# Substitutions in a minibinder against a W2 domain-containing protein

The target is a W2 domain-containing protein.

Target sequence: MSSTPFLRALMTAVCKAAVKGDSTTSRVDTAIIQRRLPVLLKYLNSDTEKQLQALYALQALIVKLDQPPSKFARMFFDCLYDEDVISEDAFYKWEVSKDPSELEGKGVALKSVTAFFTWLREAEEESEDN

Starting binder sequence: PSPLEVRARRALRVELDKAYRRMVRRANNKDFPIEDLKAVIRSAKDNMHLFGKKRLKEVKELLEILEKALEEAERR

This is the structural model for those sequences.
Amino acid sequence: MSSTPFLRALMTAVCKAAVKGDSTTSRVDTAIIQRRLPVLLKYLNSDTEKQLQALYALQALIVKLDQPPSKFARMFFDCLYDEDVISEDAFYKWEVSKDPSELEGKGVALKSVTAFFTWLREAEEESEDN
Amino acid sequence: PSPLEVRARRALRVELDKAYRRMVRRANNKDFPIEDLKAVIRSAKDNMHLFGKKRLKEVKELLEILEKALEEAERR
Repeated sequence: MSSTPFLRALMTAVCKAAVKGDSTTSRVDTAIIQRRLPVLLKYLNSDTEKQLQALYALQALIVKLDQPPSKFARMFFDCLYDEDVISEDAFYKWEVSKDPSELEGKGVALKSVTAFFTWLREAEEESEDN
Repeated sequence: PSPLEVRARRALRVELDKAYRRMVRRANNKDFPIEDLKAVIRSAKDNMHLFGKKRLKEVKELLEILEKALEEAERR
């Protein structure tokens, strides 16, 4: 059984451990995320609501880590999408969410990942050479 | 092509694109068997026709990174 506090603590711990460097040279060490993929997938797999809760934890972490604009949000979003930890549906639900209890840091996080969502929509609209 | 074929091609492009980006991350972390890297490079070259103009540019950029990583790995 996986409670919301557990899921949020799990995502926070994995992502916080992945941040390397000081405040001006910080980067995301995706190897740390990759080593934790089995546990992330076990608790979040195929469950859009749990994935949304994990994104709220990441939103809160972004607010605490660094001053805007933060590269961390985009790097985390890219990795979590590519590794199938967070689905398109969950990312879109997070993007449009107006949950009043999760407003802190939402604007900063959204601004940091505008290009991610533009990129994601372009993949959906790929027209094409076919 | 049928609506089902269109959806299948799109799903394939998405999965290939994810696989190429995952391999770039493995290459940056230097945690990969050389044969996995070679297979992904071959896939990228063989499947370029599946991608539209914007995605193809990104796939080519990823391929450059992967080919550089292969050169480095073969020197070791």

All structures and binding effects described here are computed predictions, not experimental measurements.

## 1. D17I and K53G

Each variant is built on the template, the best design so far, which begins as the starting binder. Its Asp17, in helix 1, only grazes target Trp119, and its loop residue Lys53 makes no lasting contact. If D17I and K53G are made, binding is predicted to be better.

Binder Ile17 now rests against target Trp119, as does binder Glu58, while Gly53 stays out of contact. A hydrophobic side chain plausibly suits the indole better than a carboxylate, though either substitution could be responsible. Both enter the template.

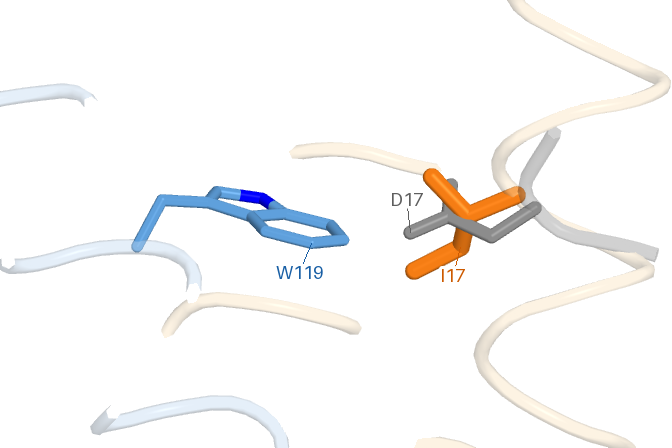
D17I beside target Trp119, with the old side chain gray, the new one orange and the target residue blue. Throughout, dashed lines are the polar contacts of just the one model drawn; the text follows the consensus of the predictions, so the two can differ.

## 2. R21D and R55E

Binder Arg21 forms salt bridges with target Asp78 and Asp82, close to target Arg74, and binder Arg55 pairs with target Glu126. Both also lean on target Trp119. According to the prediction, the R21D/R55E variant binds far worse than the template.

It has no reliable placement on the target. Each reversal puts an acid opposite acids, so repulsion is the likely cause.

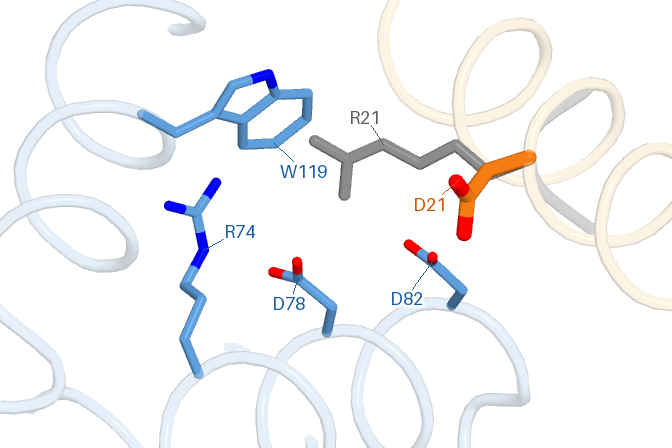
R21D overlaid on the template pose, with target Arg74, Asp78, Asp82 and Trp119.

## 3. R10V and R22F

Binder Arg10 lies against target Ala123 and Glu124. Binder Arg22 contacts target Asp82 and Glu83 and hydrogen-bonds to the Asp82 backbone. What R10V with R22F does to predicted binding is reduce it sharply.

The complex is no longer well defined. Neither new side chain offers a charge or a hydrogen-bond donor, which probably matters on such acidic patches.

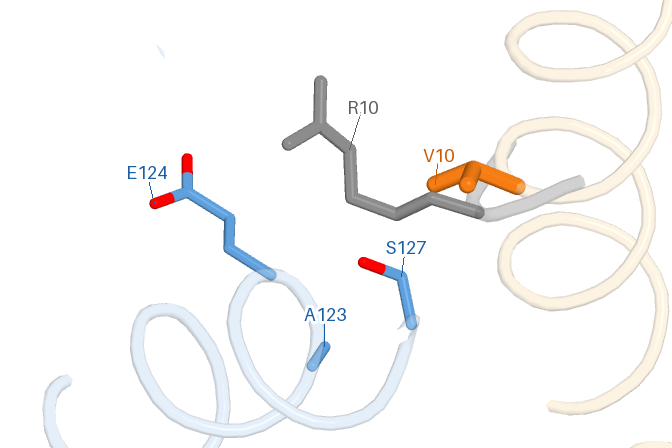
R10V overlaid on the template pose, with target Ala123, Glu124 and Ser127.

## 4. R13E and I17M

Binder Arg13 touches target Ser127, and binder Ile17 sits against target Trp119. With R13E and I17M, the direction of predicted binding is steeply downward.

No dependable arrangement emerges. The new glutamate may be repelled by the target's acidic tail, and flexible methionine may fit the indole less well, but the two effects cannot be separated.

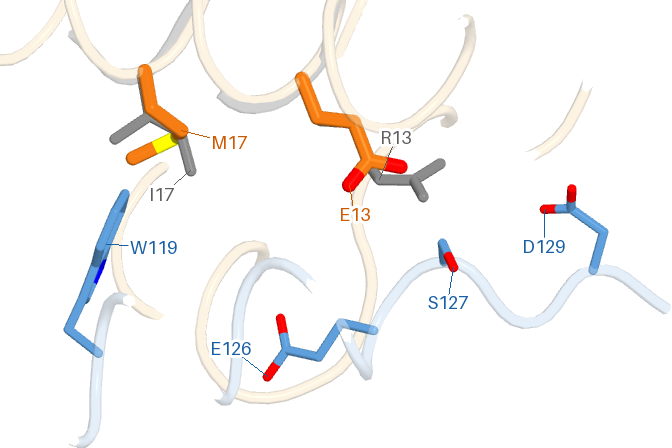
R13E and I17M overlaid on the template pose, with target Trp119, Glu126, Ser127 and Asp129.

## 5. P1R and K54Y

Binder Pro1 has no regular partner, whereas Lys54, in helix 3, forms a salt bridge with target Glu122. Judged against the template, the P1R/K54Y variant's modelled hold is much looser.

Its position on the target is uncertain. Losing the lysine's ion pair is the simplest explanation, although the terminal substitution may contribute.

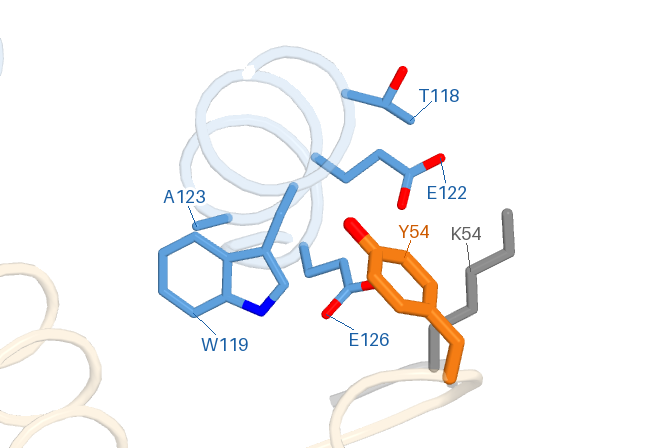
K54Y overlaid on the template pose, near target Trp119, Glu122 and Glu126.

## 6. V6K and A73E

Neither Val6 in binder helix 1 nor Ala73 in helix 3 keeps any contact with the target. Together, V6K and A73E have a roughly neutral influence on predicted binding.

The new side chains find no partners either, which suggests that added charge does little away from the interface. The template is unchanged.

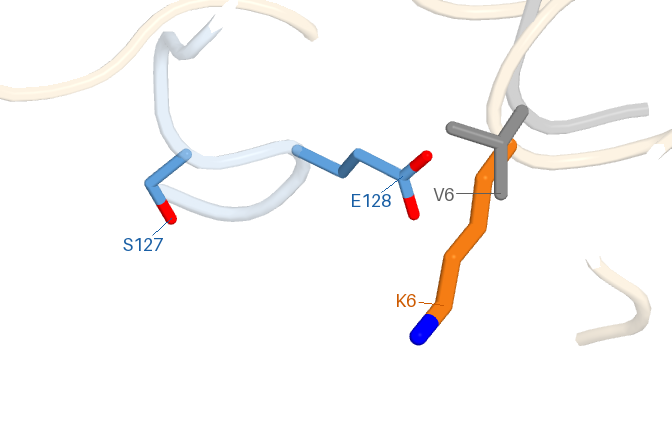
V6K with target Ser127 and Glu128.

## 7. R22E

Binder Arg22 lies over target Asp82 and Glu83, donating a hydrogen bond to the Asp82 backbone. If R22E is made, binding is expected to be far poorer.

The binder finds no clear seat, and here a single substitution is responsible. Glutamate cannot donate that hydrogen bond and would probably be repelled by both acids.

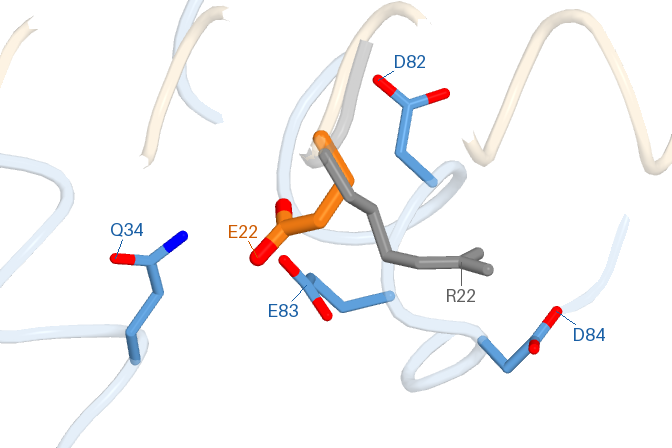
R22E overlaid on the template pose, with target Gln34, Asp82, Glu83 and Asp84.

## 8. K18I and R55K

Binder Lys18 pairs with target Asp84, touches Tyr81 and Asp82, and hydrogen-bonds to the Tyr81 backbone. Binder Arg55 spans target Trp119 and Glu126. The prediction has the K18I/R55K variant binding far worse than the template.

The resulting contacts are too uncertain to read. Isoleucine removes the amine behind both of Lys18's polar interactions, making it the likelier culprit, but lysine may also be a poor stand-in at position 55.

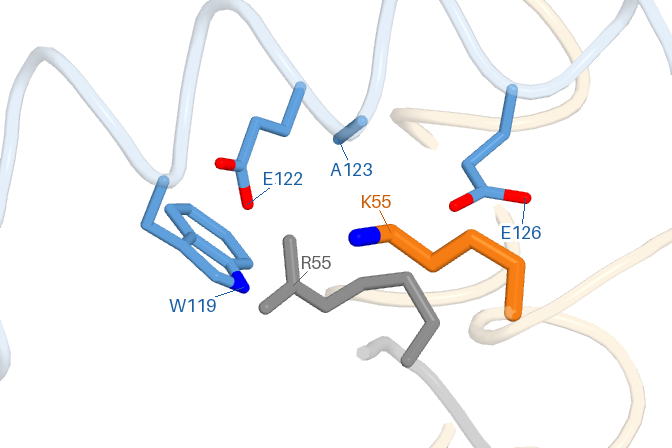
R55K with target Trp119, Glu122, Ala123 and Glu126.

## 9. R21E and R26F

Binder Arg21 bridges target Asp78 and Asp82, while binder Arg26 just brushes target Gln34. The computed effect of R21E with R26F is to reduce binding greatly.

No convincing complex forms. As with R21D, an acid facing two aspartates seems a poor match, although neither reversal is tested alone.

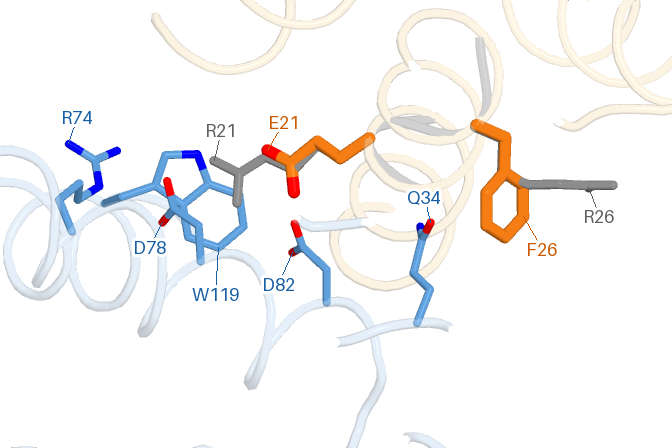
R21E and R26F overlaid on the template pose, near target Gln34, Asp78, Asp82 and Trp119.

## 10. K18R and R21Y

Binder Lys18 engages target Tyr81, Asp82 and Asp84, and binder Arg21 engages target Asp78, Asp82 and Trp119. For K18R with R21Y, predicted binding moves far downward.

The binding geometry is unresolved. Position 18 keeps its charge, so suspicion falls mainly on the tyrosine, which cannot replace Arg21's salt bridges.

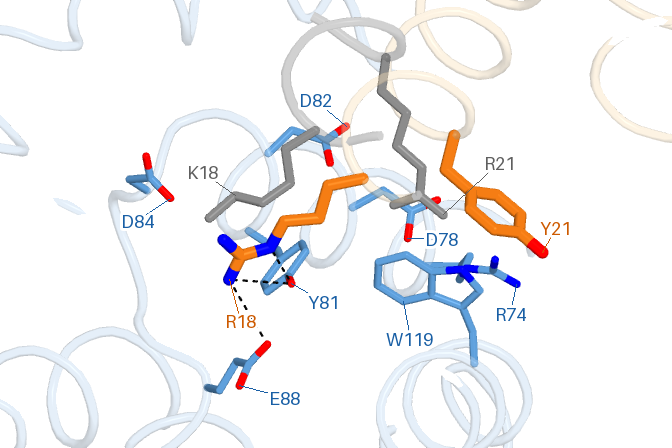
K18R and R21Y near target Asp78, Tyr81, Asp82, Asp84 and Trp119.

## 11. P1H and R10W

Binder Pro1 is free of lasting contacts, and binder Arg10 rests on target Ala123 and Glu124. Compared with the template, the P1H/R10W variant's predicted grip is much looser.

It cannot be placed with any certainty. Alongside the variant carrying R10V, this suggests that position 10 prefers a positive side chain to a hydrophobic one, though both variants include a second substitution.

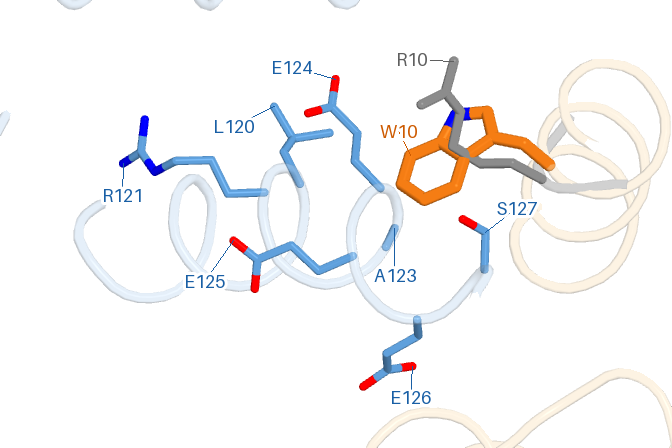
R10W overlaid on the template pose, near target Leu120, Ala123, Glu124 and Ser127.

## 12. E15R

Glu15, in binder helix 1, sits close to target Asp84, which is also negative. E15R is predicted to favor binding.

Binder Arg15 gains no steady partner, but binder Arg10 acquires a salt bridge with target Glu88. The benefit probably comes from relieved repulsion and a better overall charge match. E15R joins the template.

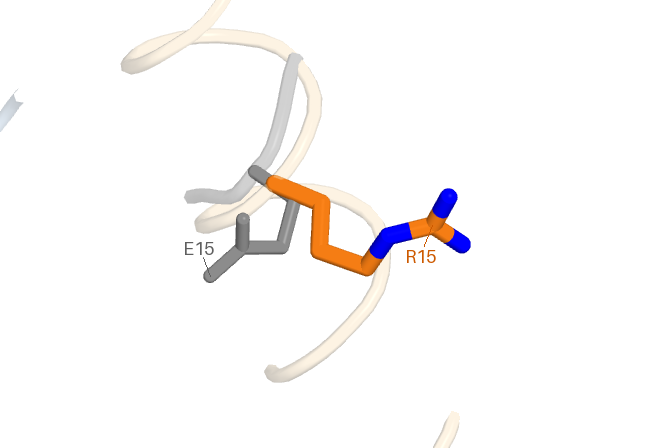
E15R, with no target residue close enough to be drawn.

## 13. R25Q

Binder Arg25 nestles among target Thr30, Asp78, Cys79 and Asp82, forming a salt bridge with the last. If R25Q is made, binding is predicted to be far poorer.

The variant has no settled orientation. Glutamine is polar but shorter and neutral, so this site appears to need arginine's charge, its reach, or both.

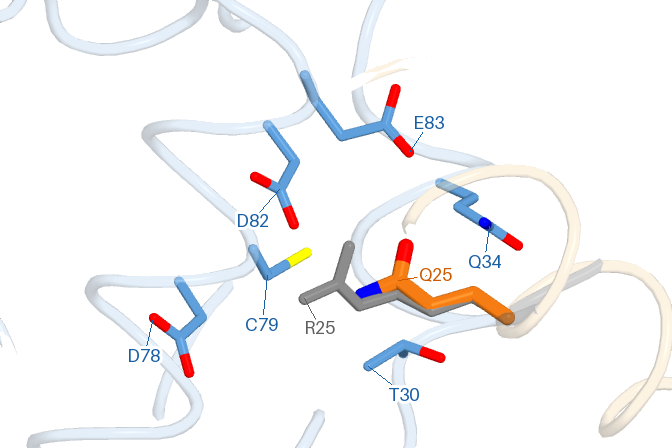
R25Q overlaid on the template pose, near target Thr30, Asp78, Cys79 and Asp82.

## 14. G53Y

Gly53, in the loop before binder helix 3, has no persistent target contact. According to the prediction, the G53Y variant binds far worse than the template.

The tyrosine only skims target Glu126, and binder Arg13 loses its packing against that residue. These changes hardly explain so large a drop. The loop may need glycine's flexibility or have no room for a ring.

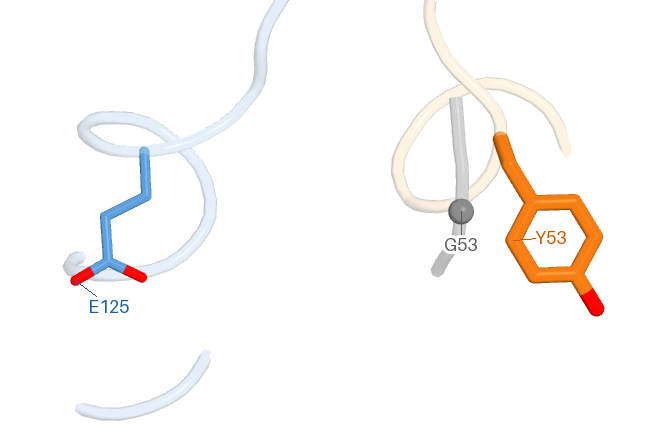
G53Y with target Glu125.

## 15. R22K and R55A

Binder Arg22 holds the backbone of target Asp82 and touches Glu83. Binder Arg55 lies against target Trp119, hydrogen-bonds to its backbone and pairs with target Glu126. What R22K with R55A does to modelled binding is weaken it severely.

Binder Lys22 retains only the packing against Asp82, and Ala55 keeps no contact. Charge alone does not reproduce Arg22's interactions, though truncating position 55 could account for much of the loss.

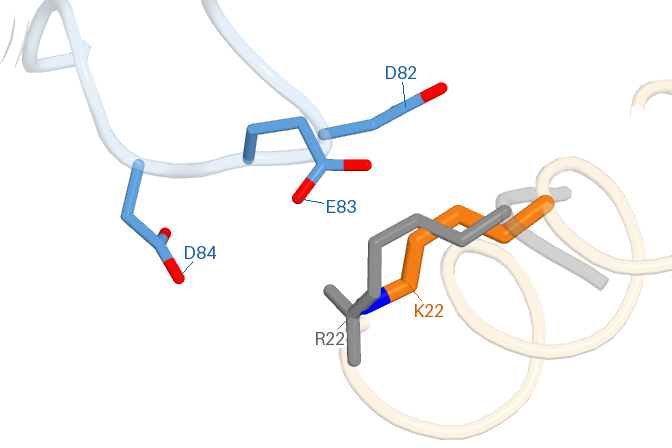
R22K with target Asp82, Glu83 and Asp84.

## 16. R25W and F51Q

Binder Arg25 pairs with target Asp82 beside Thr30, Asp78 and Cys79, and binder loop residue Phe51 lightly touches target Glu126. With R25W and F51Q, expected binding heads sharply downward.

There is no trustworthy complex to inspect. Tryptophan, like glutamine, gives up the salt bridge, and its bulk may not fit. The part played by F51Q is unknown.

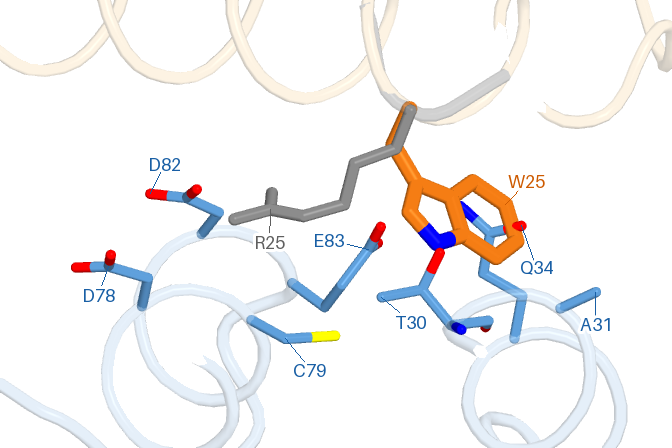
R25W overlaid on the template pose, near target Thr30, Gln34, Cys79 and Asp82.

## 17. R13K and G52L

Target Glu126 receives a salt bridge from binder Arg13 and a backbone hydrogen bond from binder Gly52. Judged against the template, the R13K/G52L variant's computed hold is looser.

Binder Lys13 preserves the salt bridge, whereas Leu52 loses the hydrogen bond and merely brushes target Asn130. That points toward the loop substitution without proving it.

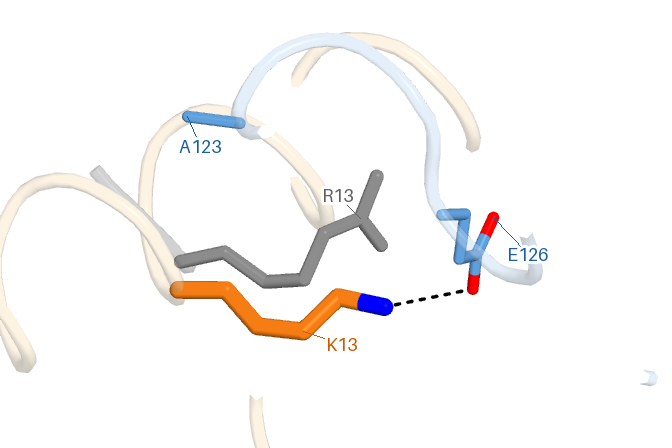
R13K with target Ala123 and Glu126.

## 18. M23A and P33V

Neither Met23 in binder helix 1 nor Pro33 in the following loop has a stable target contact. Together, M23A and P33V are predicted to favor binding.

The new residues also stay off the target, but binder Arg26 now lies against target Gln34 and pairs with target Glu83. A small adjustment of helix 1 could explain this, though neither substitution can be singled out. Both are kept.

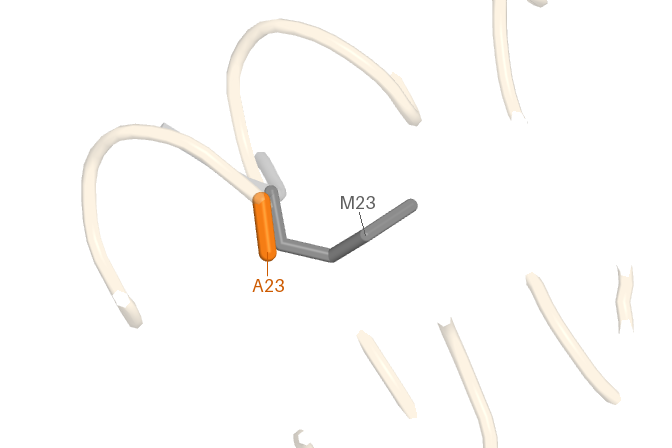
M23A, with no target residue near enough to be shown.

## 19. K18V and E58V

Binder Lys18 contacts target Tyr81 and Asp82 and pairs with Asp84. Binder Glu58 touches and hydrogen-bonds to target Trp119. If K18V and E58V are made, binding is expected to be far poorer.

No definite binding mode remains. Valine is short and nonpolar, so it presumably forfeits both the salt bridge and the hydrogen bond.

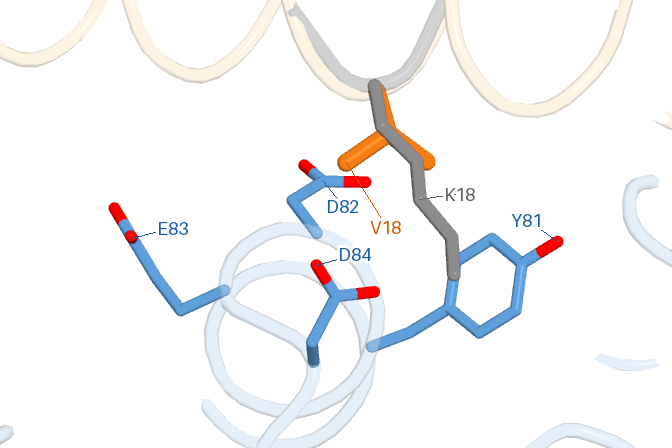
K18V overlaid on the template pose, with target Tyr81, Asp82, Glu83 and Asp84.

## The final design and what the target wants

The best design is variant 18, which carries E15R, D17I, M23A, P33V and K53G. It is predicted to bind far better than the starting binder, through a confidently modelled interface.

Final binder sequence: PSPLEVRARRALRVRLIKAYRRAVRRANNKDFVIEDLKAVIRSAKDNMHLFGGKRLKEVKELLEILEKALEEAERR

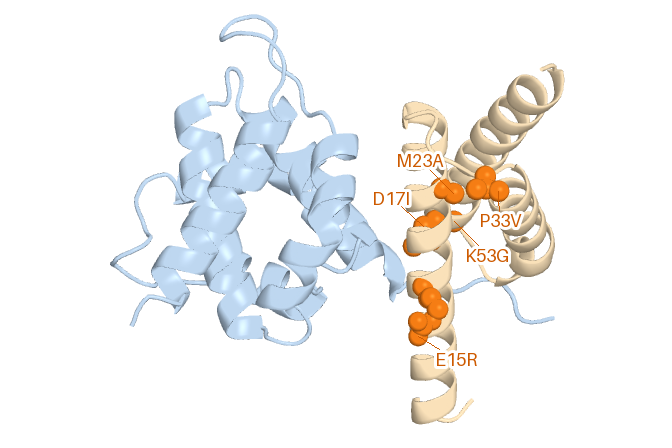
The final complex, with the target pale blue, the binder pale orange and side chains that differ from the start as orange spheres.

The predictions favor long, positive side chains along binder helix 1. Lys18, Arg21, Arg22 and Arg25 converge on target Asp82 and its acidic neighbors, and single substitutions make the clearest case for arginine at positions 22 and 25. Binder Arg26 and Asn29 extend this patch to target Gln34. Toward the helix's other end, Arg9, Arg10 and Arg13 meet acids in the target's C-terminal stretch.

Around target Trp119, the favored binder has hydrophobic Ile17, although its contact is not prominent in the final complex, and hydrogen-bonding Arg55 and Glu58. Binder Lys54 and Arg55 end up paired with target Glu122. Glycines are preferred at binder positions 52 and 53, next to backbone hydrogen bonds from His49, Leu50 and Lys54 to the target's tail.

The predictions argue against acids facing the target's carboxylates, neutral replacements for the central basic residues, and bulky side chains in the glycine loop. They leave room for gains at the margins, by removing a like charge or changing residues that never touch the target.